# Mutating an antibody Fv against the copper chaperone CopZ

Target, the bacterial copper chaperone CopZ: MTKKIYIKGMTCDHCVRRVENSLKAIEGVSSVKVDLQGKVATVELSKDVKDDEFVRAIDDAGYEVTKIE

Starting Fv, with heavy (HC) and light (LC) chains each numbered sequentially: VH: QVQLVESGGGVVRPGRSLRLSCAASGFTFSDHKMNWVRQAPGKGLEWVAYISRVGSIKYYRDSVKGRFTISRDDSKNTLYLQMNSLRTEDTAVYYCAREGLGDPPLGTGNQGLDVWGLGTTVTVSS VL: DIVMTQSPLSLSVTPGEPASISCRSSQSLLSLLGNNRLDWYLQKPGHSPQLLIYLASKRFSGVPDRFSGSGSGTEYTLKISRVEAEDVGVYYCMQRVSLRKTFGQGTKLEIK

In silico complex, binder last:
């Protein structure tokens, strides 16, 4: 199962690593792929993960979720 | 000088509506997540609502969800709280609070609620 | 929601003596990136709350160094090394590991 997390404020390679690290720390996230140009992170899930977990992770990294699909 | 000024409080009967405003000055309003916090007479602090910088993410305490709406207008440097279907238990001083910008290294985040307004009083009574 | 429990709820302190306030949370306040997202606020009589300590242990700008914060996970402490008359008021802890923030009940500090 995959989800796309659209992110505002992510402008650099350092930002990508911070987003990756925060999203990987969520229980049930098996992989993370961040597209800096597209301003989107794609996560692979091994179990159901509530959208609020992604919002918290991106907020903790210092950025803002605009959409999850 | 960094300042938050609330307005729009008053005395209303249950079931009525009020709209609170919080005028921000002395800082770049659009850089900050914002919150409403209330305090009933003689009681402690109670978080009410949160809005993200872009305004796309909003959260509410359960007791107000569906009745209250937080919003922001960055062109006017103003935070809002629309309060519908008011109840006597909503009687409180309502504070506007800014989330501060934190230390950048190692994901330290923002500084918490670093600037507060003076509050505006809402009284809901029959 | 995360429940925040303060103790004591009331303190009466002789000026110059230390004070200690505890805050316990119903779940860990450690963020995914390793920060304890717990703040301390003081509300002086007749005033709005003011930030004292953020991220458990960091002193906000202008806060005297007699205030210090410590703790991690579910247990946090605010200490005042020597209480002064201006420290009177109600102290609140607040968690922000969740975007749905919650406060403790408050601890009233008075001077004997």
């Amino acid at each position: 199962m995959t989800k796309k997390i659209y992110i505002k404020g992510m402008t650099c390679d350092h930002c990508v690593r911070r987003v990756e690290n925060s999203l990987k720390a969520i229980e049930g996230v098996s992989s993370v792929k961040v597209d800096l140009q597209g301003k989107v992170a794609t996560v692979e899930l091994s179990k159901d993960v509530k959208d609020d977990e992604f919002v918290r992770a991106i907020d903790d990294a210092g950025y803002e979720v605009t959409k999850i699909e | 000088q960094v300042q938050l000024v609330e307005s729009g409080g008053g005395v209303v009967r249950p079931g009525r509506s009020l709209r609170l405003s919080c005028a921000a000055s002395g800082f770049t309003f659009s850089d900050h997540k914002m919150n409403w916090v209330r305090q009933a007479p003689g009681k402690g602090l109670e978080w009410v609502a949160y809005i993200s910088r872009v305004g796309s993410i909003k959260y509410y305490r359960d007791s107000v969800k569906g009745r209250f709406t937080i919003s922001r207008d960055d062109s006017k440097n103003t935070l809002y709280l629309q309060m519908n279907s008011l109840r006597t238990e909503d009687t409180a001083v309502y504070y506007c609070a800014r989330e501060g910008l934190g230390d950048p290294p190692l994901g330290t985040g923002n500084q918490g609620l670093d600037v507060w307004g003076l509050g505006t009083t809402v009284t809901v009574s029959s | 929601d995360i429940v925040m429990t303060q103790s004591p709820l009331s303190l009466s302190v002789t000026p110059g003596e230390p004070a200690s306030i505890s805050c316990r949370s119903s779940q860990s306040l450690l963020s995914l990136l390793g920060n304890n997202r717990l703040d301390w606020y003081l509300q002086k009589p007749g005033h709005s709350p003011q930030l004292l300590i953020y991220l458990a242990s960091k002193r906000f700008s202008g806060v005297p160094d007699r205030f210090s914060g410590s703790g991690s996970g579910t247990e946090y402490t605010l200490k005042i090394s020597r209480v002064e008359a201006e420290d009177v008021g109600v102290y609140y802890c607040m968690q922000r590991v969740s975007l749905r923030k919650t406060f403790g009940q408050g601890t009233k500090l008075e001077i004997k």

All structures and binding effects here are inferred by computation rather than observed in experiments.

## Step 1: LC p.Leu32Ser

LC Leu32, in CDR-L1, rests against target Ala25 and Ala57. Can you order the serine variant without worrying about losing binding?

Result: No, binding is predicted to drop, so the starting design remains the current lead. The variant cannot be placed reliably on CopZ, but a polar hydroxyl may be unwelcome beside these nonpolar residues.

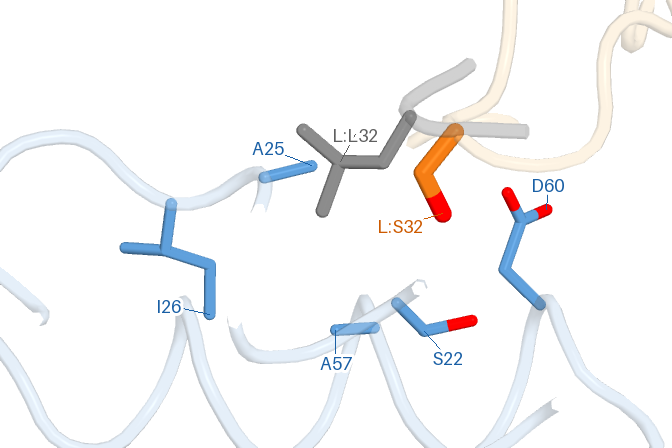
LC p.Leu32Ser, with the old side chain gray, the new one orange, and target Ser22, Ala25, Ile26, Ala57 and Asp60 blue. Throughout, dashed lines are the polar contacts of just the one model drawn; a bond that most other predictions lack is treated as absent in the text.

## Step 2: HC p.Tyr59Phe

HC Tyr59, in CDR-H2, lies against target Asp52 and hydrogen-bonds to it. Which label fits phenylalanine: beneficial, detrimental or neutral?

Result: Detrimental, by prediction, and tyrosine stays. The variant's bound position is uncertain. Phenylalanine lacks only the hydroxyl, so losing the bond to target Asp52 is the likely cost.

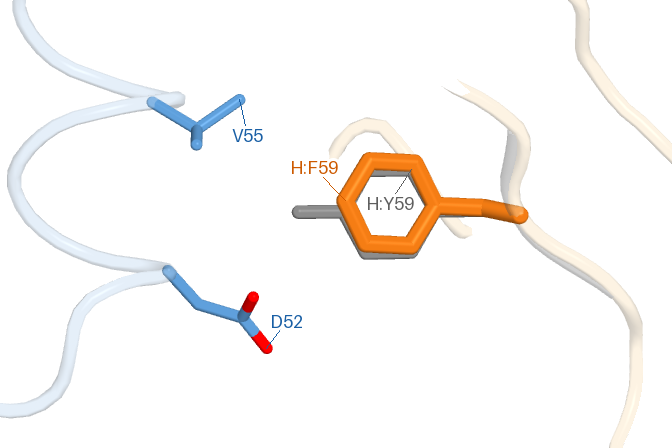
HC p.Tyr59Phe, overlaid on the earlier design's pose, with target Asp52 and Val55.

## Step 3: LC p.Leu33Tyr

LC Leu33, in CDR-L1, nestles among target Arg18, Asn21, Ser22, Asp60 and Ala61, with a backbone hydrogen bond to that aspartate. Does the tyrosine variant hold on as well?

Result: Yes, about as well in the model, and leucine stays. Tyrosine bonds to the backbone of target Arg18 and touches target Ser22, Asp60 and Ala61. Losses elsewhere, including the bond from LC Ser31 to target Asp60, may cancel any benefit.

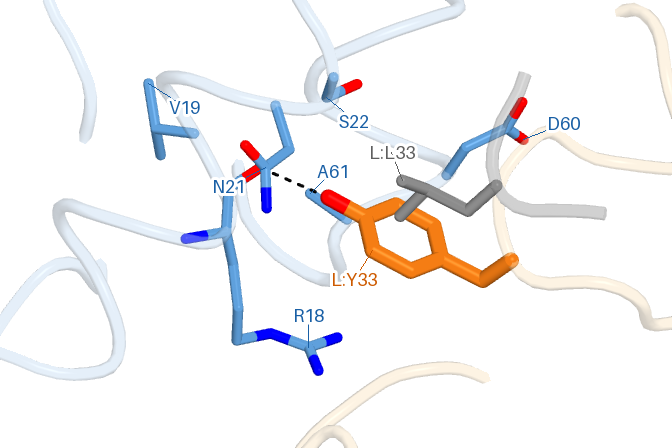
LC p.Leu33Tyr among target Arg18, Asn21, Ser22, Asp60 and Ala61.

## Step 4: HC p.Gly107Arg

HC Gly107, in CDR-H3, only grazes target Arg18. Would you call arginine here a gain or a loss for binding?

Result: Seemingly neither; the prediction is a wash, and glycine stays. The new arginine finds no lasting partner on CopZ, which probably explains why its charge matters so little.

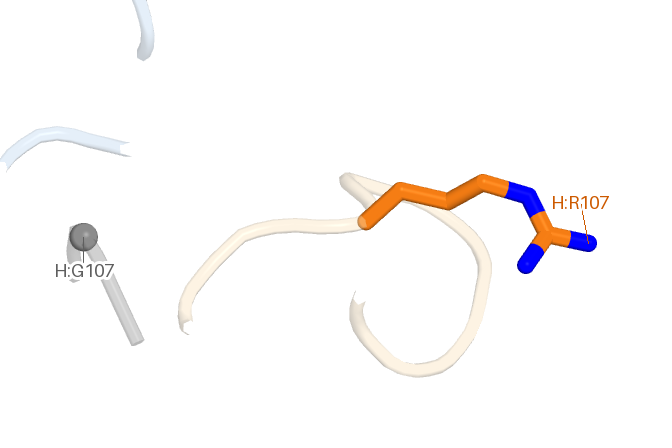
HC p.Gly107Arg, with the old binder overlaid on the new pose.

## Step 5: HC p.Ser52Arg

HC Ser52, in CDR-H2, touches and hydrogen-bonds to Glu64 on a target strand. Does arginine leave affinity intact?

Result: No, predicted affinity drops, and serine stays. No dependable bound structure emerges. Although arginine complements glutamate in charge, it may be too long for a place where serine already reaches the target.

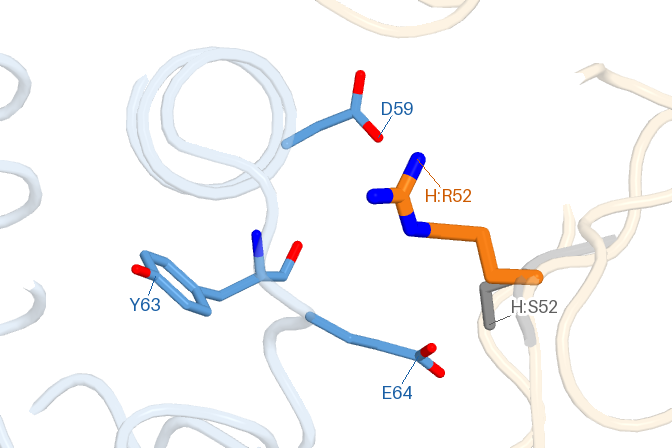
HC p.Ser52Arg, overlaid on the earlier design's pose, with target Asp59, Tyr63 and Glu64.

## Step 6: HC p.Gly55Glu

HC Gly55, also in CDR-H2, brushes target Glu64. Can you order the glutamate variant without fear of losing binding?

Result: Yes, binding is expected to hold steady, though the mutation is not adopted. Nearby packing shifts a little, but the new glutamate has no consistent target contact, so it presumably avoids repulsion from target Glu64.

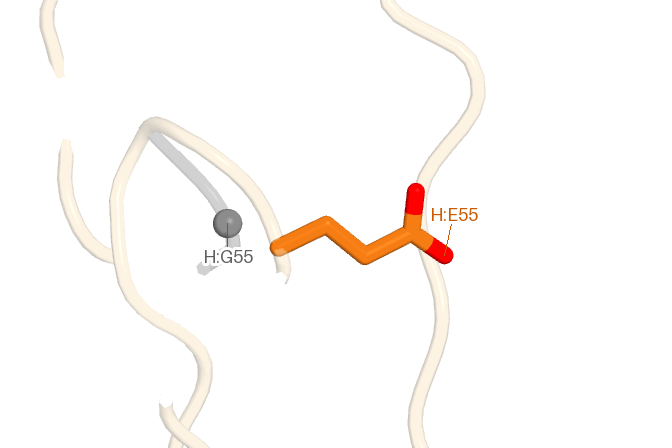
Close-up of HC p.Gly55Glu.

## Step 7: LC p.Val97Tyr

LC Val97, in CDR-L3, scarcely reaches Arg56 on a target helix. Is tyrosine beneficial, detrimental or neutral?

Result: Beneficial, by prediction, and this variant becomes the current lead. Tyrosine lies against target Arg56 and hydrogen-bonds to it, suggesting that its longer reach and polar tip both help. Elsewhere, target Asp60 gains a hydrogen bond from LC Asn35 and loses its backbone bond with LC Leu33.

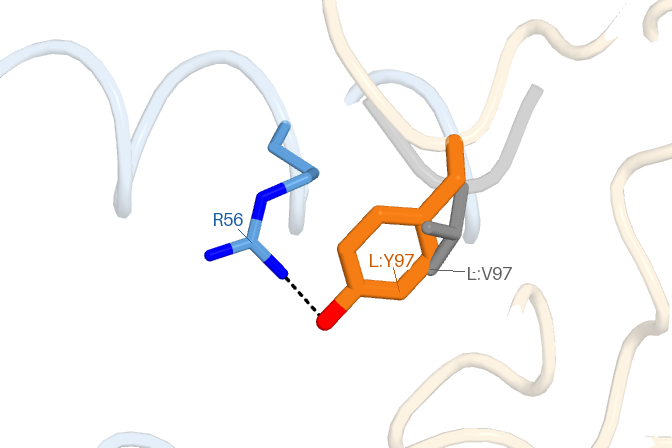
LC p.Val97Tyr beside target Arg56.

## Step 8: HC p.Arg53Ser

In the current lead, HC Arg53 of CDR-H2 touches target Lys8 and Glu64, making a salt bridge and a backbone hydrogen bond with the latter. Does the serine variant still hold on as well?

Result: Yes, and far better in the model, making it the current lead. Serine keeps the backbone bond and hydrogen-bonds to both target Lys8 and Glu64. A closer fit, with no positive charge beside the lysine, plausibly outweighs the lost salt bridge. HC Pro104 also gains contact with target Tyr63, and LC Leu99 with target Arg56.

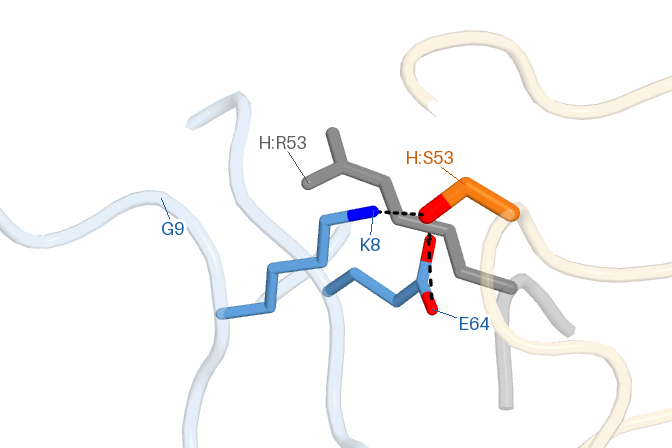
HC p.Arg53Ser with target Lys8, Gly9 and Glu64.

## Step 9: LC p.Ser31Gly

LC Ser31, in CDR-L1, hydrogen-bonds to target Asp60. In your view, is glycine a gain or a loss?

Result: Neither, as computed, and serine stays. Glycine hardly meets target Asp60, which also loses its bond from LC Asn35. New packing by LC Leu32 and HC Tyr59 may compensate.

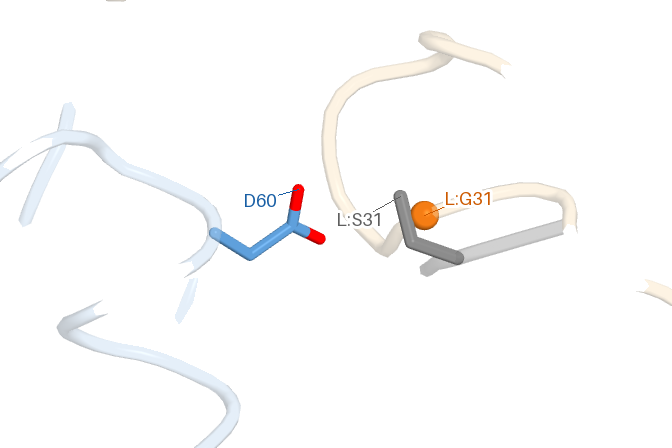
LC p.Ser31Gly beside target Asp60.

## Step 10: HC p.Pro104Gln

HC Pro104, in CDR-H3, sits against Gly62 and Tyr63 in a target loop. Does glutamine leave affinity intact?

Result: Yes, predicted affinity is intact, and the current lead is unchanged. Glutamine makes no persistent target contact, suggesting that the proline's packing contributes little.

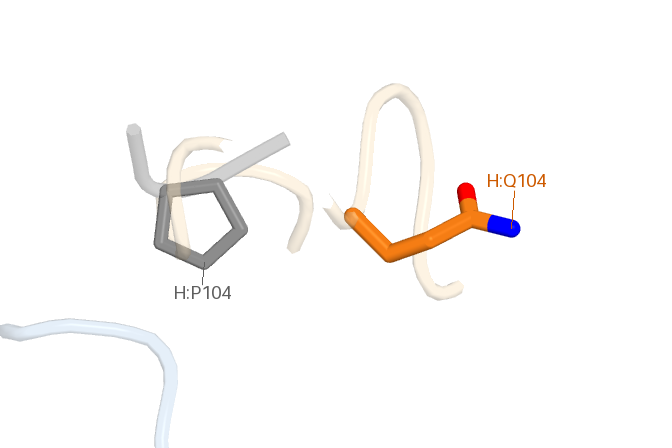
HC p.Pro104Gln, with the old binder overlaid on the new pose.

## Step 11: HC p.Pro104Thr

HC Pro104 therefore still meets target Gly62 and Tyr63. Can you order the shorter, branched threonine without losing binding?

Result: Yes, binding is expected to stay level, and proline is retained. Threonine also fails to settle against CopZ, supporting the idea that this position is tolerant.

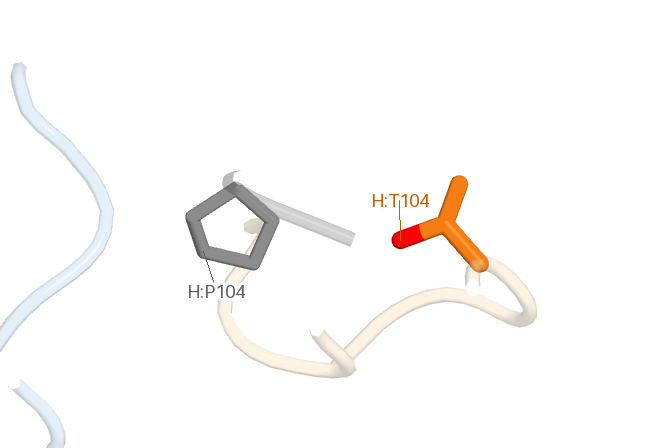
HC p.Pro104Thr, with the old binder overlaid on the new pose.

## Step 12: HC p.Asn110Tyr

HC Asn110, in CDR-H3, leans on target Gly62. Would you label tyrosine beneficial, detrimental or neutral?

Result: Neutral, by prediction, so asparagine stays. Tyrosine merely skims target Asp59. Despite some added packing elsewhere, the ring apparently finds no useful surface of its own.

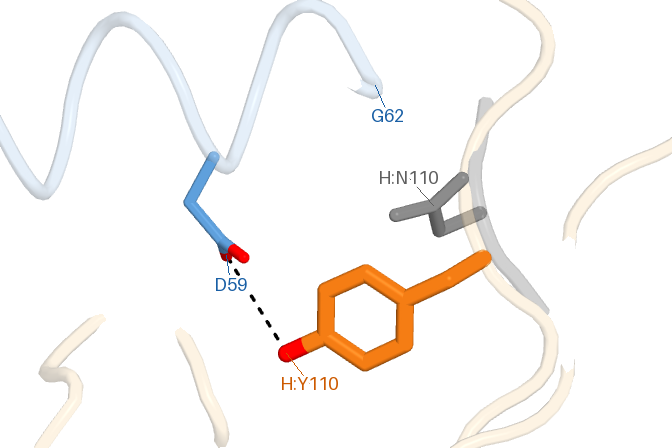
HC p.Asn110Tyr with target Asp59 and Gly62.

## Step 13: HC p.Gly109Pro

HC Gly109, in CDR-H3, has only glancing contact with target Arg18. Does the proline variant hold onto CopZ as well as before?

Result: Yes, and even better in the model, so it becomes the current lead. Proline only brushes target Asp59, Asp60 and Gly62. LC Asn35 gains packing against target Asp60, while HC Lys33 loses its bond to the backbone of target Tyr63. These contacts do not explain the gain; proline may stiffen the loop in a useful shape.

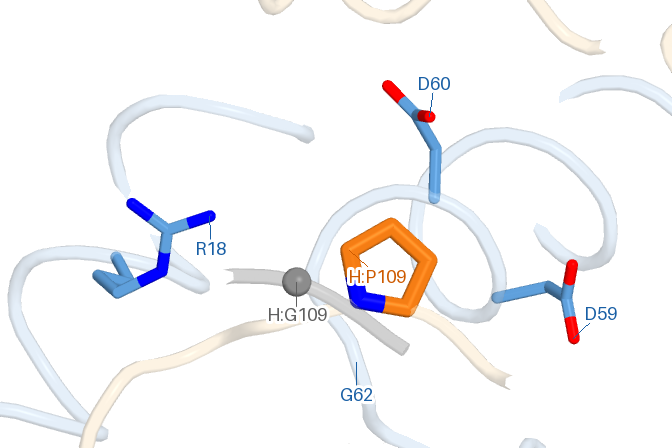
HC p.Gly109Pro with target Arg18, Asp59, Asp60 and Gly62.

## Step 14: LC p.Leu32Ala

In the current lead, LC Leu32 of CDR-L1 rests on target Ala25. Would you expect a gain or a loss from alanine?

Result: Seemingly a gain, as computed, and the mutation is carried forward. Alanine just grazes target Ala25 and Asp60. However, HC Lys33 regains its bond to the backbone of target Tyr63, HC Tyr59 meets target Val55, and LC Leu33 meets target Asn21.

A small nonpolar residue may let the surrounding interface settle. Smallness alone seems insufficient, since serine fares worse in step 1, albeit in an earlier design.

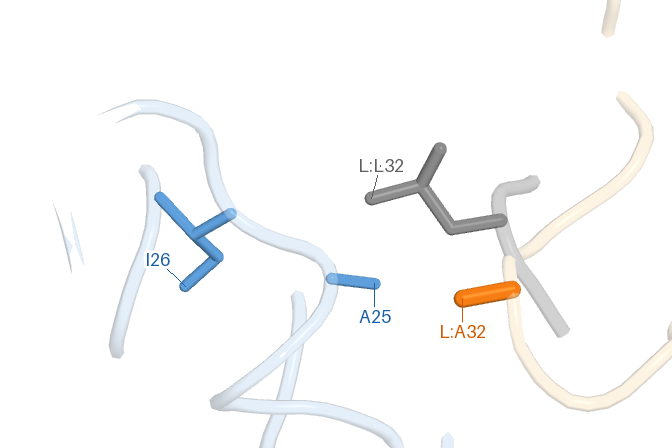
LC p.Leu32Ala with target Ala25 and Ile26.

## Step 15: HC p.Pro105Gln

HC Pro105, in CDR-H3, hydrogen-bonds through its backbone to target His14. Does glutamine leave affinity intact?

Result: Yes, modelled affinity is about the same, and proline stays. Glutamine makes only faint contact with target Cys12 and His14, so the backbone bond appears dispensable.

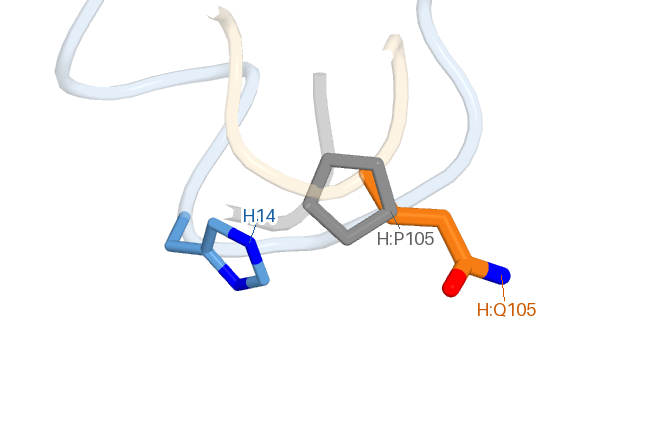
HC p.Pro105Gln beside target His14.

## Step 16: HC p.Ile57Tyr

HC Ile57, in CDR-H2, covers target Val55 and Val65. Can you order the tyrosine variant without worrying about binding?

Result: Yes, binding is predicted to hold steady, and isoleucine is retained. Tyrosine covers both valines and also reaches target Thr66. Either side chain seems to supply enough nonpolar surface for this patch.

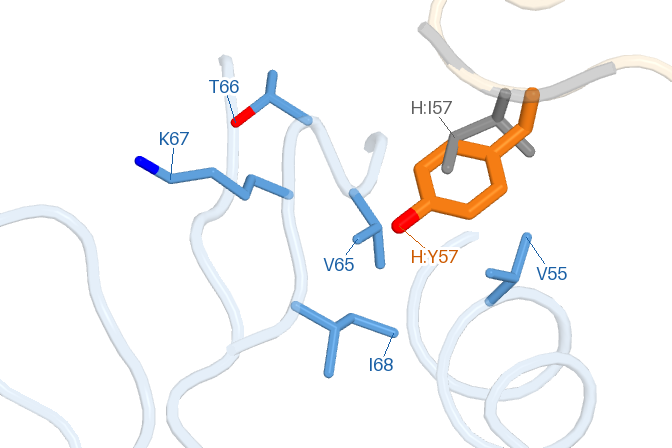
HC p.Ile57Tyr with target Val55, Val65, Thr66, Lys67 and Ile68.

## HC p.Arg53Ser + HC p.Gly109Pro + LC p.Leu32Ala + LC p.Val97Tyr

The best design in the series carries these mutations. Its predicted binding is far better than that of the start, and its interface is modelled with confidence.

Final sequence: VH: QVQLVESGGGVVRPGRSLRLSCAASGFTFSDHKMNWVRQAPGKGLEWVAYISSVGSIKYYRDSVKGRFTISRDDSKNTLYLQMNSLRTEDTAVYYCAREGLGDPPLGTPNQGLDVWGLGTTVTVSS VL: DIVMTQSPLSLSVTPGEPASISCRSSQSLLSALGNNRLDWYLQKPGHSPQLLIYLASKRFSGVPDRFSGSGSGTEYTLKISRVEAEDVGVYYCMQRYSLRKTFGQGTKLEIK

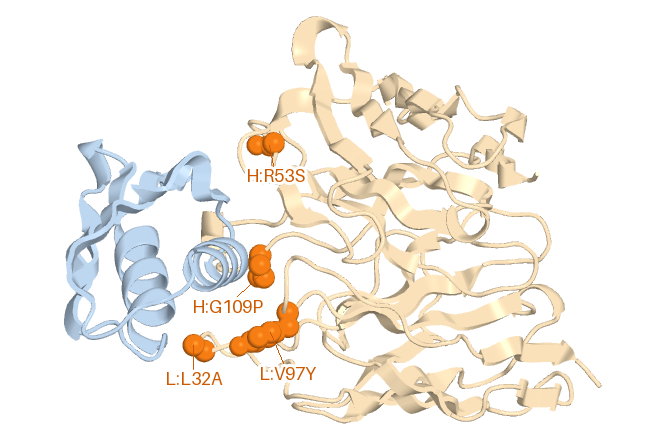
The whole final complex, with CopZ pale blue, the binder pale orange and side chains that differ from the start as orange spheres.

## What CopZ wants from a binder

Near target Lys8 and Glu64, the predictions favor small polar side chains, with serine at both HC positions 52 and 53. Positive charge appears better placed at HC Lys33, which pairs with target Asp59, and LC Arg37, which pairs with target Asp59 and Asp60, although neither is varied here.

Along the helical face, they favor tyrosines that both pack and hydrogen-bond: HC Tyr59 at target Asp52 and LC Tyr97 at target Arg56. LC Leu33 and HC Ile57 supply bulky packing, and either tolerates tyrosine. Where contact is light, they prefer small, nonpolar alanine at LC position 32 and rigid proline at HC position 109.

The predictions argue against arginine at HC positions 52 and 53, removing the hydroxyl of HC Tyr59, and serine at LC position 32. They show no clear reward for larger side chains that fail to engage CopZ.